Researcher: The target is a surface antigen domain-containing protein from Hyphomicrobiales: MTGRLTGGLVGDRSKSRAASETVSAAAAALYAAWQVDDLGRQLDDGDRRLAAEADFVALETGGAGIARDWHNPATGRHGQVTPGPAYAVNQYTCRDFVDAVVVDSRRETRRSTACRQPDGSWRPIS

The starting nanobody, numbered sequentially, is: DVQLQESGGGLVQAGGSLRLSCAASGSILSFGFLGWWRQAPGKEREFVARIIRGRPARLADSVKGRFTISIDSAENTLALQMNRLKPEDTAVYYCFAMNNGMYWGQGTQVTVSS

Predicted complex (target, then binder):
């Protein structure tokens, strides 16, 4: 999955949410974690999907300390994810990361860890 | 496969101490990532402490200065020393270990009474 998103993105720009759904399969475990998280419960499903996609991109391609934003125009909610340095655990690559979400004008944060799986997805611990 | 068994939980008064242990079915030193999480009633499971091979231990801010995580080579266990316990530390504590897979223990209850 790419930040430029598929060299094969041909004639389907109107499906940016469909492209998000393709990345959603790769971000499924991250999305599931948002659904049970106390901060994630303050969000709707669209917010959680966007946040999980941002988490995946940040973990997969983001530089340590470089924030990636997400914004849900339907709800006006937004947040950012900042990945930490990658480190090895046996054959896994793991990263800590911080999610921040603005809810009711308050900035809430969560610190998490995820590890890259052999299938290319990232699985959070917790 | 890998089985993790926590022990050492119980009821303790605020200000007291407990030591949790986590035994693995194989060598505890075979895991590159070892840690403790906890879950209080009605809350999500939260990080407490971890050891990653070759890196300094990390503890959650809420327990720094009170808890210590260590590997006990003689007993082949991961340990969590919990001092100056508070009622907010009441939770089920879970051992986590990772090598080729991710494994969780069944949990041990810690209850801190005021």

Modeller: All structures and binding changes here are computed predictions, not laboratory measurements.

Researcher: What does mutating the binder's phenylalanine 96 to methionine do?

Modeller: It is predicted to impair binding severely. Phe96, in CDR3, rests against the target's Ile125, and with methionine no reliable complex emerges. A flexible chain probably cannot replace the ring's flat, nonpolar face.

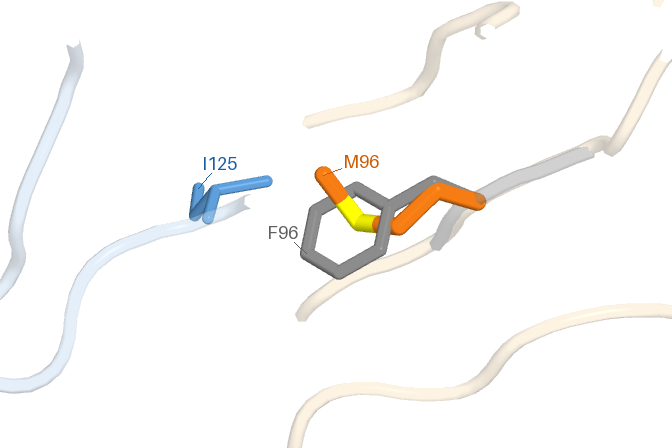
Phenylalanine 96 to methionine, overlaid on the parent's pose near target Ile125, with the old side chain gray, the new one orange and target residues blue. Only one of the repeated predictions is pictured each time, with dashes for its possible hydrogen bonds; the text counts only contacts that most of the models share.

Researcher: And asparagine 99 to leucine, also in CDR3?

Modeller: That is predicted to boost binding greatly, making this mutant the parent sequence. Either residue only grazes the target's Asn90 and Tyr92, but the binder's Ser30 and Gly32 gain backbone hydrogen bonds to Asn90. The benefit may be indirect, through how the loops settle.

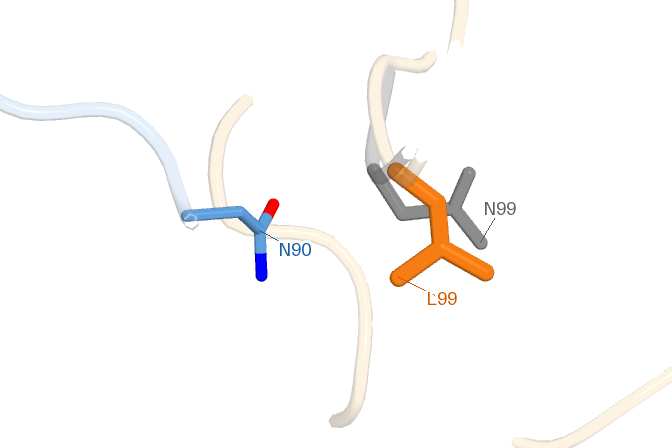
Asparagine 99 to leucine beside target Asn90.

Researcher: What about glycine 32 to phenylalanine, in CDR1?

Modeller: Predicted binding is sharply diminished. Gly32 makes a backbone hydrogen bond to the target's Asn90, whereas the mutant finds no dependable pose. A ring may crowd that close approach.

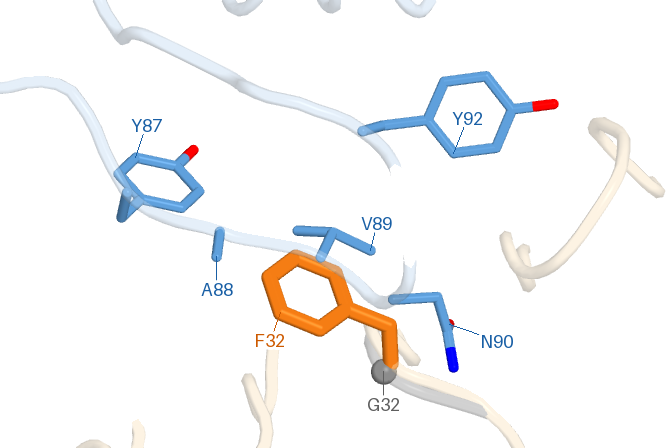
Glycine 32 to phenylalanine, overlaid on the parent's pose near target Val89, Asn90 and Tyr92.

Researcher: Leucine 99 to isoleucine?

Modeller: Binding is predicted to stay about the same, so leucine remains. Isoleucine likewise just brushes the target's Asn90 and Tyr92, plus Gln91, so moving the branch seems to matter little.

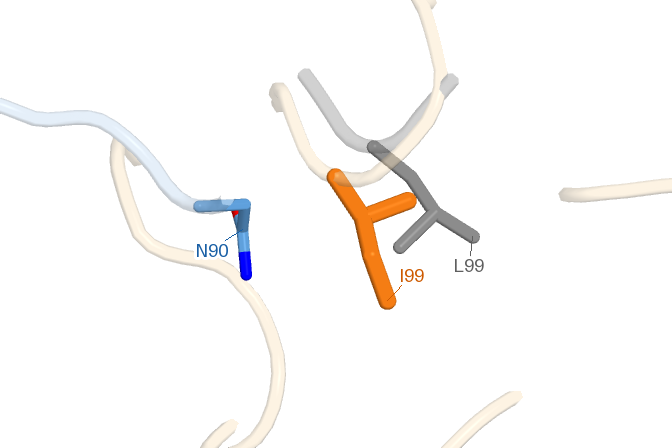
Leucine 99 to isoleucine beside target Asn90.

Researcher: Suppose we combine serine 30 to tyrosine with phenylalanine 96 to tryptophan.

Modeller: The pair is predicted to impair binding heavily. In the parent, Ser30 bonds to the target's Asn90 and Phe96 meets its Ile125; the mutant has no convincing placement. Both mutations add bulk, and either could be responsible.

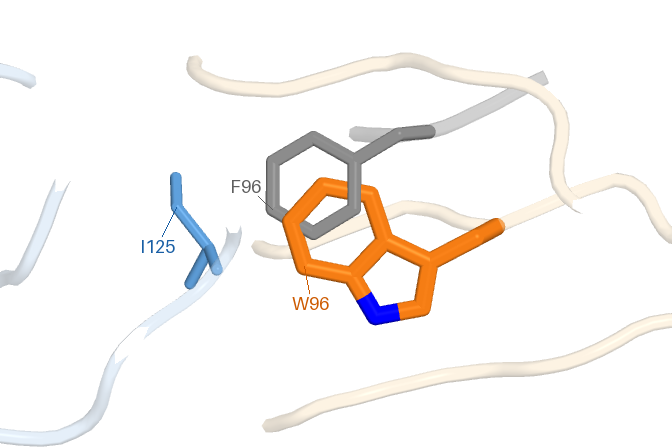
Phenylalanine 96 to tryptophan near target Ile125.

Researcher: How about phenylalanine 33 to valine with leucine 99 to valine?

Modeller: They are predicted to diminish binding. Phe33, in CDR1, spans the target's Val89 and Ile125, while valine reaches only Ile125. Val99 gains a backbone hydrogen bond to the target's Gln91, but the binder's Arg50 loses its salt bridge to Asp96. The lost ring is a plausible cause, though this pair cannot establish that.

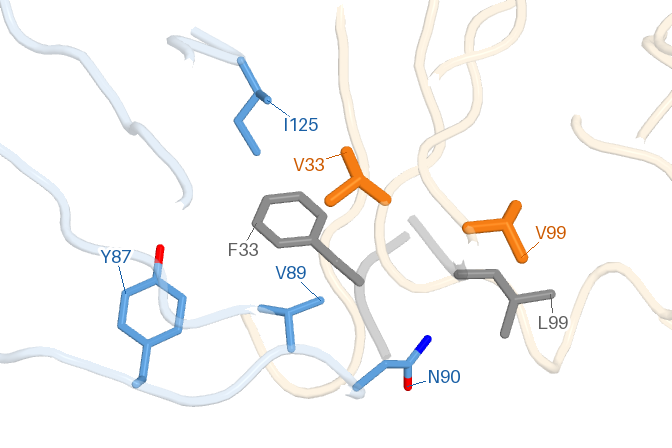
Phenylalanine 33 to valine and leucine 99 to valine, with target Tyr87, Val89, Asn90 and Ile125.

Researcher: What happens with arginine 50 to serine, in CDR2?

Modeller: It is predicted to impair binding drastically. Arg50 hydrogen-bonds to the target's Tyr87 and pairs with its negatively charged Asp96. Serine, which yields no trustworthy pose, presumably lacks both the reach and the charge.

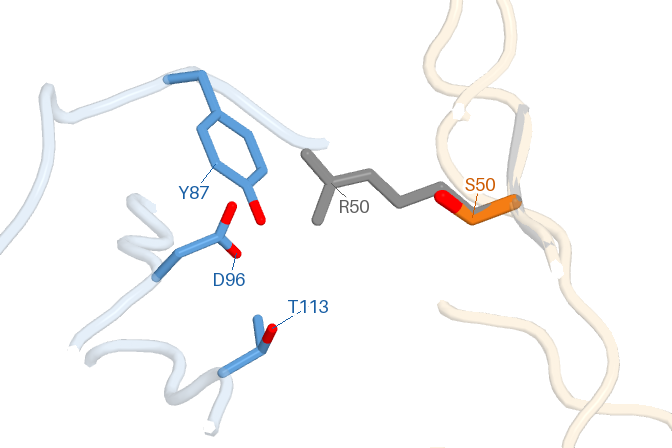
Arginine 50 to serine, overlaid on the parent's pose near target Tyr87, Asp96 and Thr113.

Researcher: And arginine 50 to asparagine with leucine 99 to alanine?

Modeller: Predicted binding is again greatly diminished, and the pose is uncertain. Asparagine is polar but cannot form a salt bridge with the target's Asp96. That fits the serine result, although alanine may contribute.

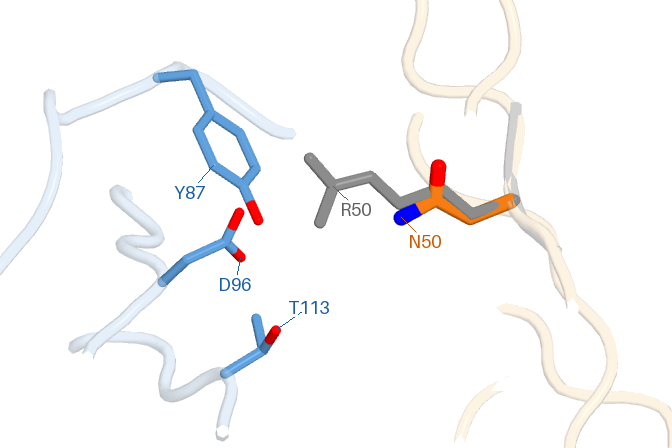
Arginine 50 to asparagine, overlaid on the parent's pose near target Tyr87, Asp96 and Thr113.

Researcher: Isoleucine 52 to valine, in CDR2?

Modeller: This is predicted to improve binding, and it joins the parent sequence. Both side chains lie against the target's Tyr87, while the binder's framework Glu44 gains contact with the target's Asp38. The smaller residue may sit more comfortably, but the contacts offer no clear explanation.

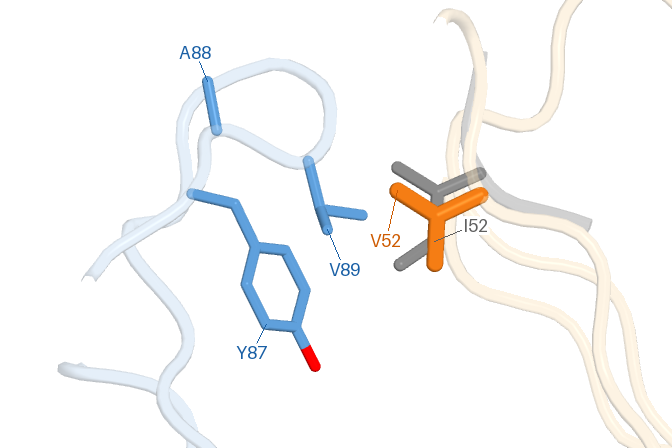
Isoleucine 52 to valine beside target Tyr87, Ala88 and Val89.

Researcher: What of arginine 55 to asparagine with methionine 98 to isoleucine?

Modeller: Together they are predicted to boost binding, so both enter the parent sequence. In CDR2, Arg55 leans on the target's Tyr87, whereas asparagine makes no lasting contact. In CDR3, Ile98 keeps methionine's contacts with the target's Val89 and Tyr92 but gives up Cys94 and Cys115. Losing contacts does not explain a gain, and neither mutation can be credited alone.

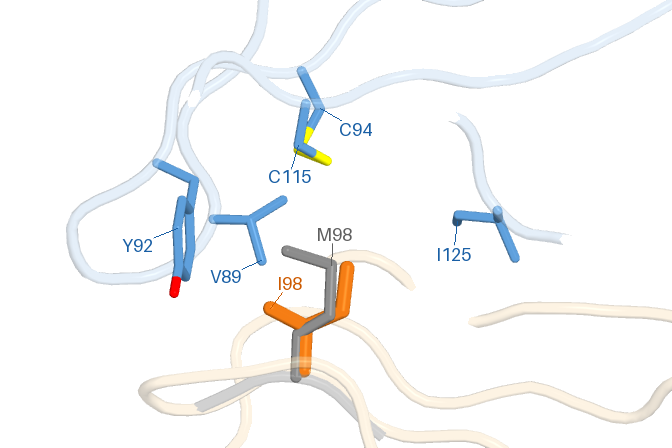
Methionine 98 to isoleucine among target Val89, Tyr92, Cys94 and Cys115.

Researcher: Serine 30 to glycine with arginine 58 to tyrosine?

Modeller: That mutant is predicted to impair binding. Gly30 keeps the backbone bond to the target's Asn90. Tyr58, in CDR2, loses arginine's salt bridge to the target's Asp96 and only skims Arg111. Despite new bonds to Asn90 elsewhere, the binder's Gly32 loses its own, and its Asn100 and Gly101 lose their backbone bonds to Tyr92. Either mutation might cause this rearrangement.

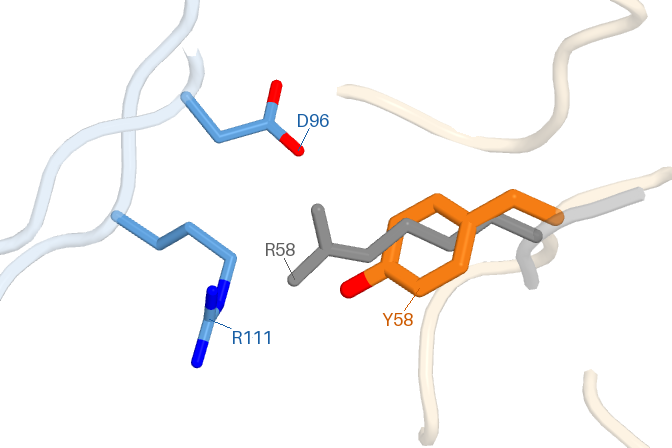
Arginine 58 to tyrosine near target Asp96 and Arg111.

Researcher: What if we take isoleucine 98 to methionine and leucine 99 to asparagine?

Modeller: Restoring these starting residues is predicted to diminish binding steeply. Met98 regains the target's Cys115, yet the binder's Ser30 and Gly32 lose their backbone bonds to Asn90, and Gly101 its bond to Tyr92. This largely mirrors the earlier leucine result, suggesting that Asn99 disfavors that loop arrangement.

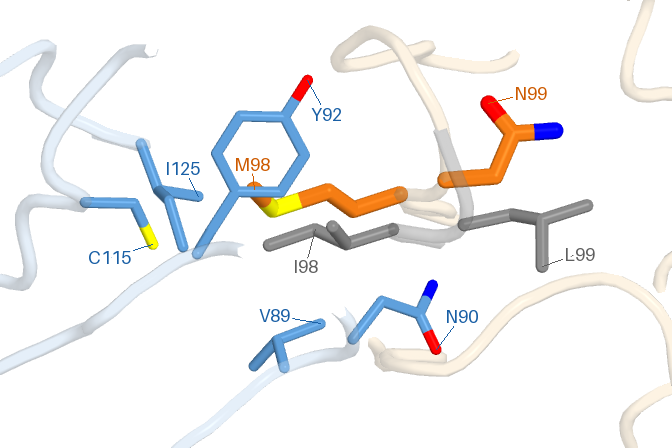
Isoleucine 98 to methionine and leucine 99 to asparagine, near target Val89, Asn90, Tyr92 and Cys115.

Researcher: And phenylalanine 33 to valine alone?

Modeller: It is predicted to impair binding severely, leaving no reliable pose. Valine is probably too small to cover the target's Val89 and Ile125 together. Why the earlier mutant containing it suffers less is unclear.

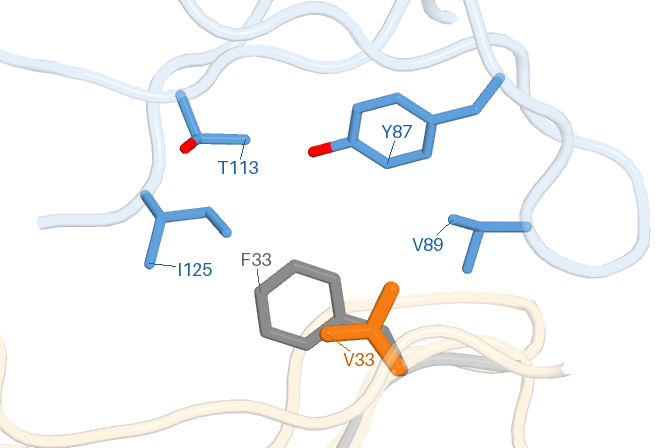
Phenylalanine 33 to valine, overlaid on the parent's pose near target Tyr87, Val89 and Ile125.

Researcher: Arginine 58 to valine with leucine 99 to isoleucine?

Modeller: Predicted binding is essentially unchanged, and the parent sequence stands. Val58 has no stable target contact, while Ile99 makes a backbone bond to the target's Asn90. Arg58's salt bridge to Asp96 thus looks dispensable, perhaps because it also brings a positive charge close to the target's Arg111.

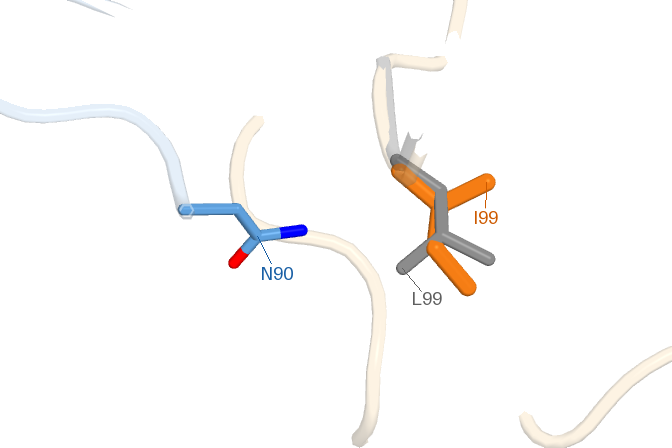
Leucine 99 to isoleucine next to target Asn90.

Researcher: How do isoleucine 98 to threonine and leucine 99 to valine fare?

Modeller: They are predicted to diminish binding substantially, with no credible complex. Threonine puts a hydroxyl where Ile98 makes nonpolar contact with the target's Val89 and Tyr92. That could be costly, but valine's share is unresolved.

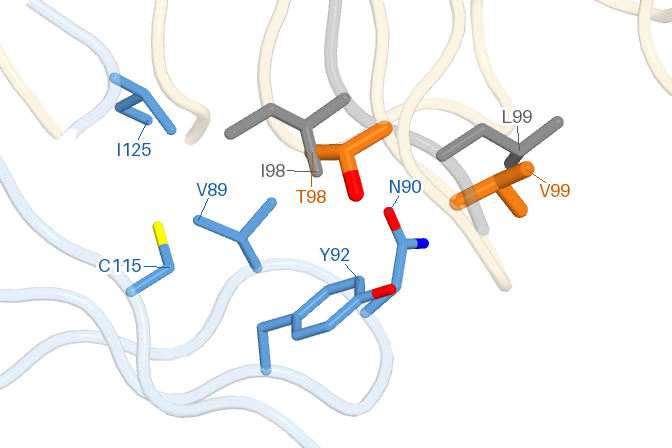
Isoleucine 98 to threonine and leucine 99 to valine, near target Val89, Asn90 and Tyr92.

Researcher: Glycine 32 to proline?

Modeller: Proline is predicted to impair binding. It presses against the target's Val89 and Asn90, but the backbone bonds from binder positions 30 and 32 to Asn90 disappear, even as Leu99 gains one. Proline lacks an amide hydrogen and stiffens the loop, which may spoil the fit that glycine allows.

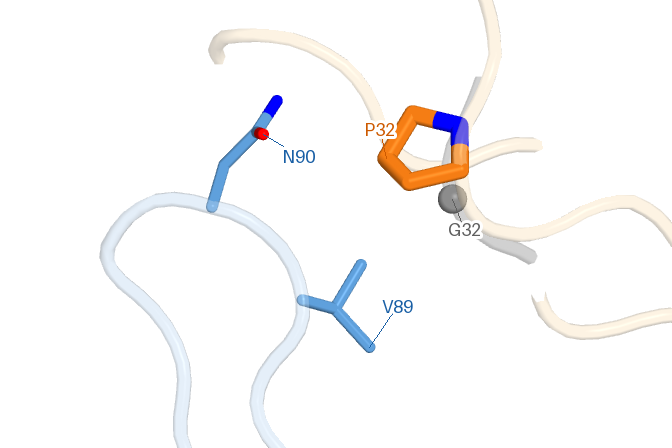
Glycine 32 to proline beside target Val89 and Asn90.

Researcher: Valine 52 to isoleucine with leucine 99 to lysine?

Modeller: No real change in binding is predicted, so neither is kept. Ile52 still meets the target's Tyr87, and Lys99 only grazes Asn90, Gln91 and Tyr92. The effects could offset each other, but position 99 apparently need not be strictly hydrophobic.

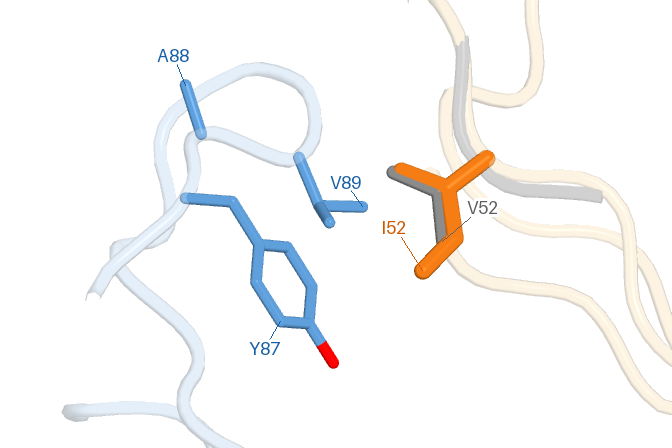
Valine 52 to isoleucine beside target Tyr87, Ala88 and Val89.

Researcher: And isoleucine 98 to tryptophan?

Modeller: It is predicted to diminish binding dramatically, and the pose becomes unreliable. The space by the target's Val89 and Tyr92 accepts isoleucine or methionine, but probably not a large, rigid ring system.

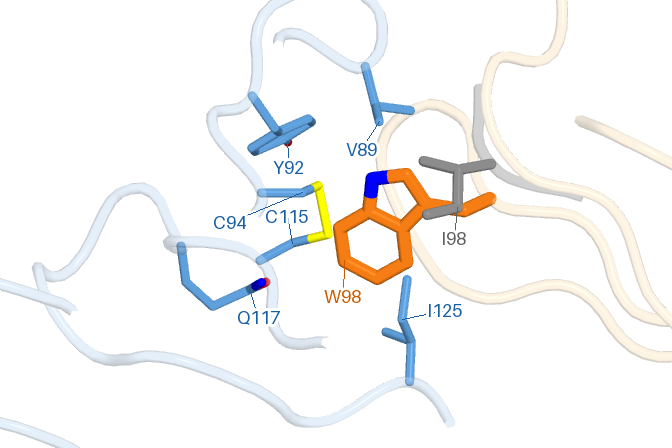
Isoleucine 98 to tryptophan among target Val89, Tyr92, Cys94 and Cys115.

Researcher: Which design is best overall?

Modeller: The one carrying valine 52, asparagine 55, isoleucine 98 and leucine 99. It has a confidently modelled interface and is predicted to improve binding greatly over the start.

Its sequence is: DVQLQESGGGLVQAGGSLRLSCAASGSILSFGFLGWWRQAPGKEREFVARIVRGNPARLADSVKGRFTISIDSAENTLALQMNRLKPEDTAVYYCFAILNGMYWGQGTQVTVSS

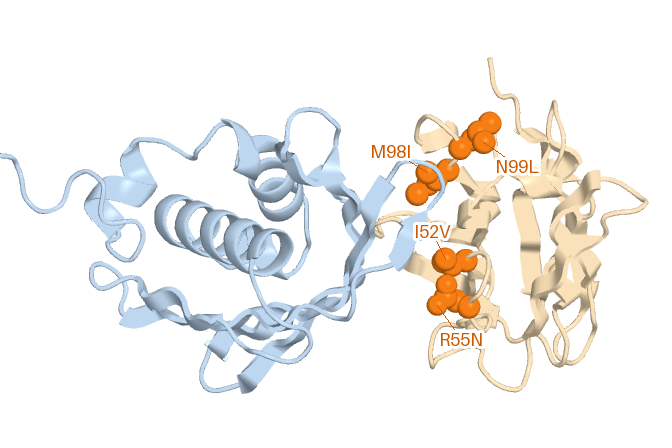
The final complex, with the target pale blue, the binder pale orange and side chains that differ from the start as orange spheres.

Researcher: So what does this target want from a binder?

Modeller: The predictions favor well-fitted nonpolar cover for the target's Val89, Tyr92 and Ile125: phenylalanine at binder positions 33 and 96, and a medium-sized hydrophobic residue at 98. The binder's Trp37, Met102 and Trp104 also meet Ile125, though they are untested. Position 50 favors arginine, which reaches the target's Asp96, Tyr87 and Thr113, with a compact valine at 52 against Tyr87.

The favored designs also keep backbone hydrogen bonds from binder Ser30 and Gly32 to the target's Asn90, and from Asn100 and Gly101 to its Tyr92. Leucine at 99 seems to support this arrangement, with isoleucine doing about as well, while arginine appears optional at 55 and 58.

The predictions argue against replacing the ring at 33 or 96, losing the long positive side chain at 50, putting bulk or proline at 32, placing tryptophan or possibly a polar residue at 98, and returning to asparagine at 99.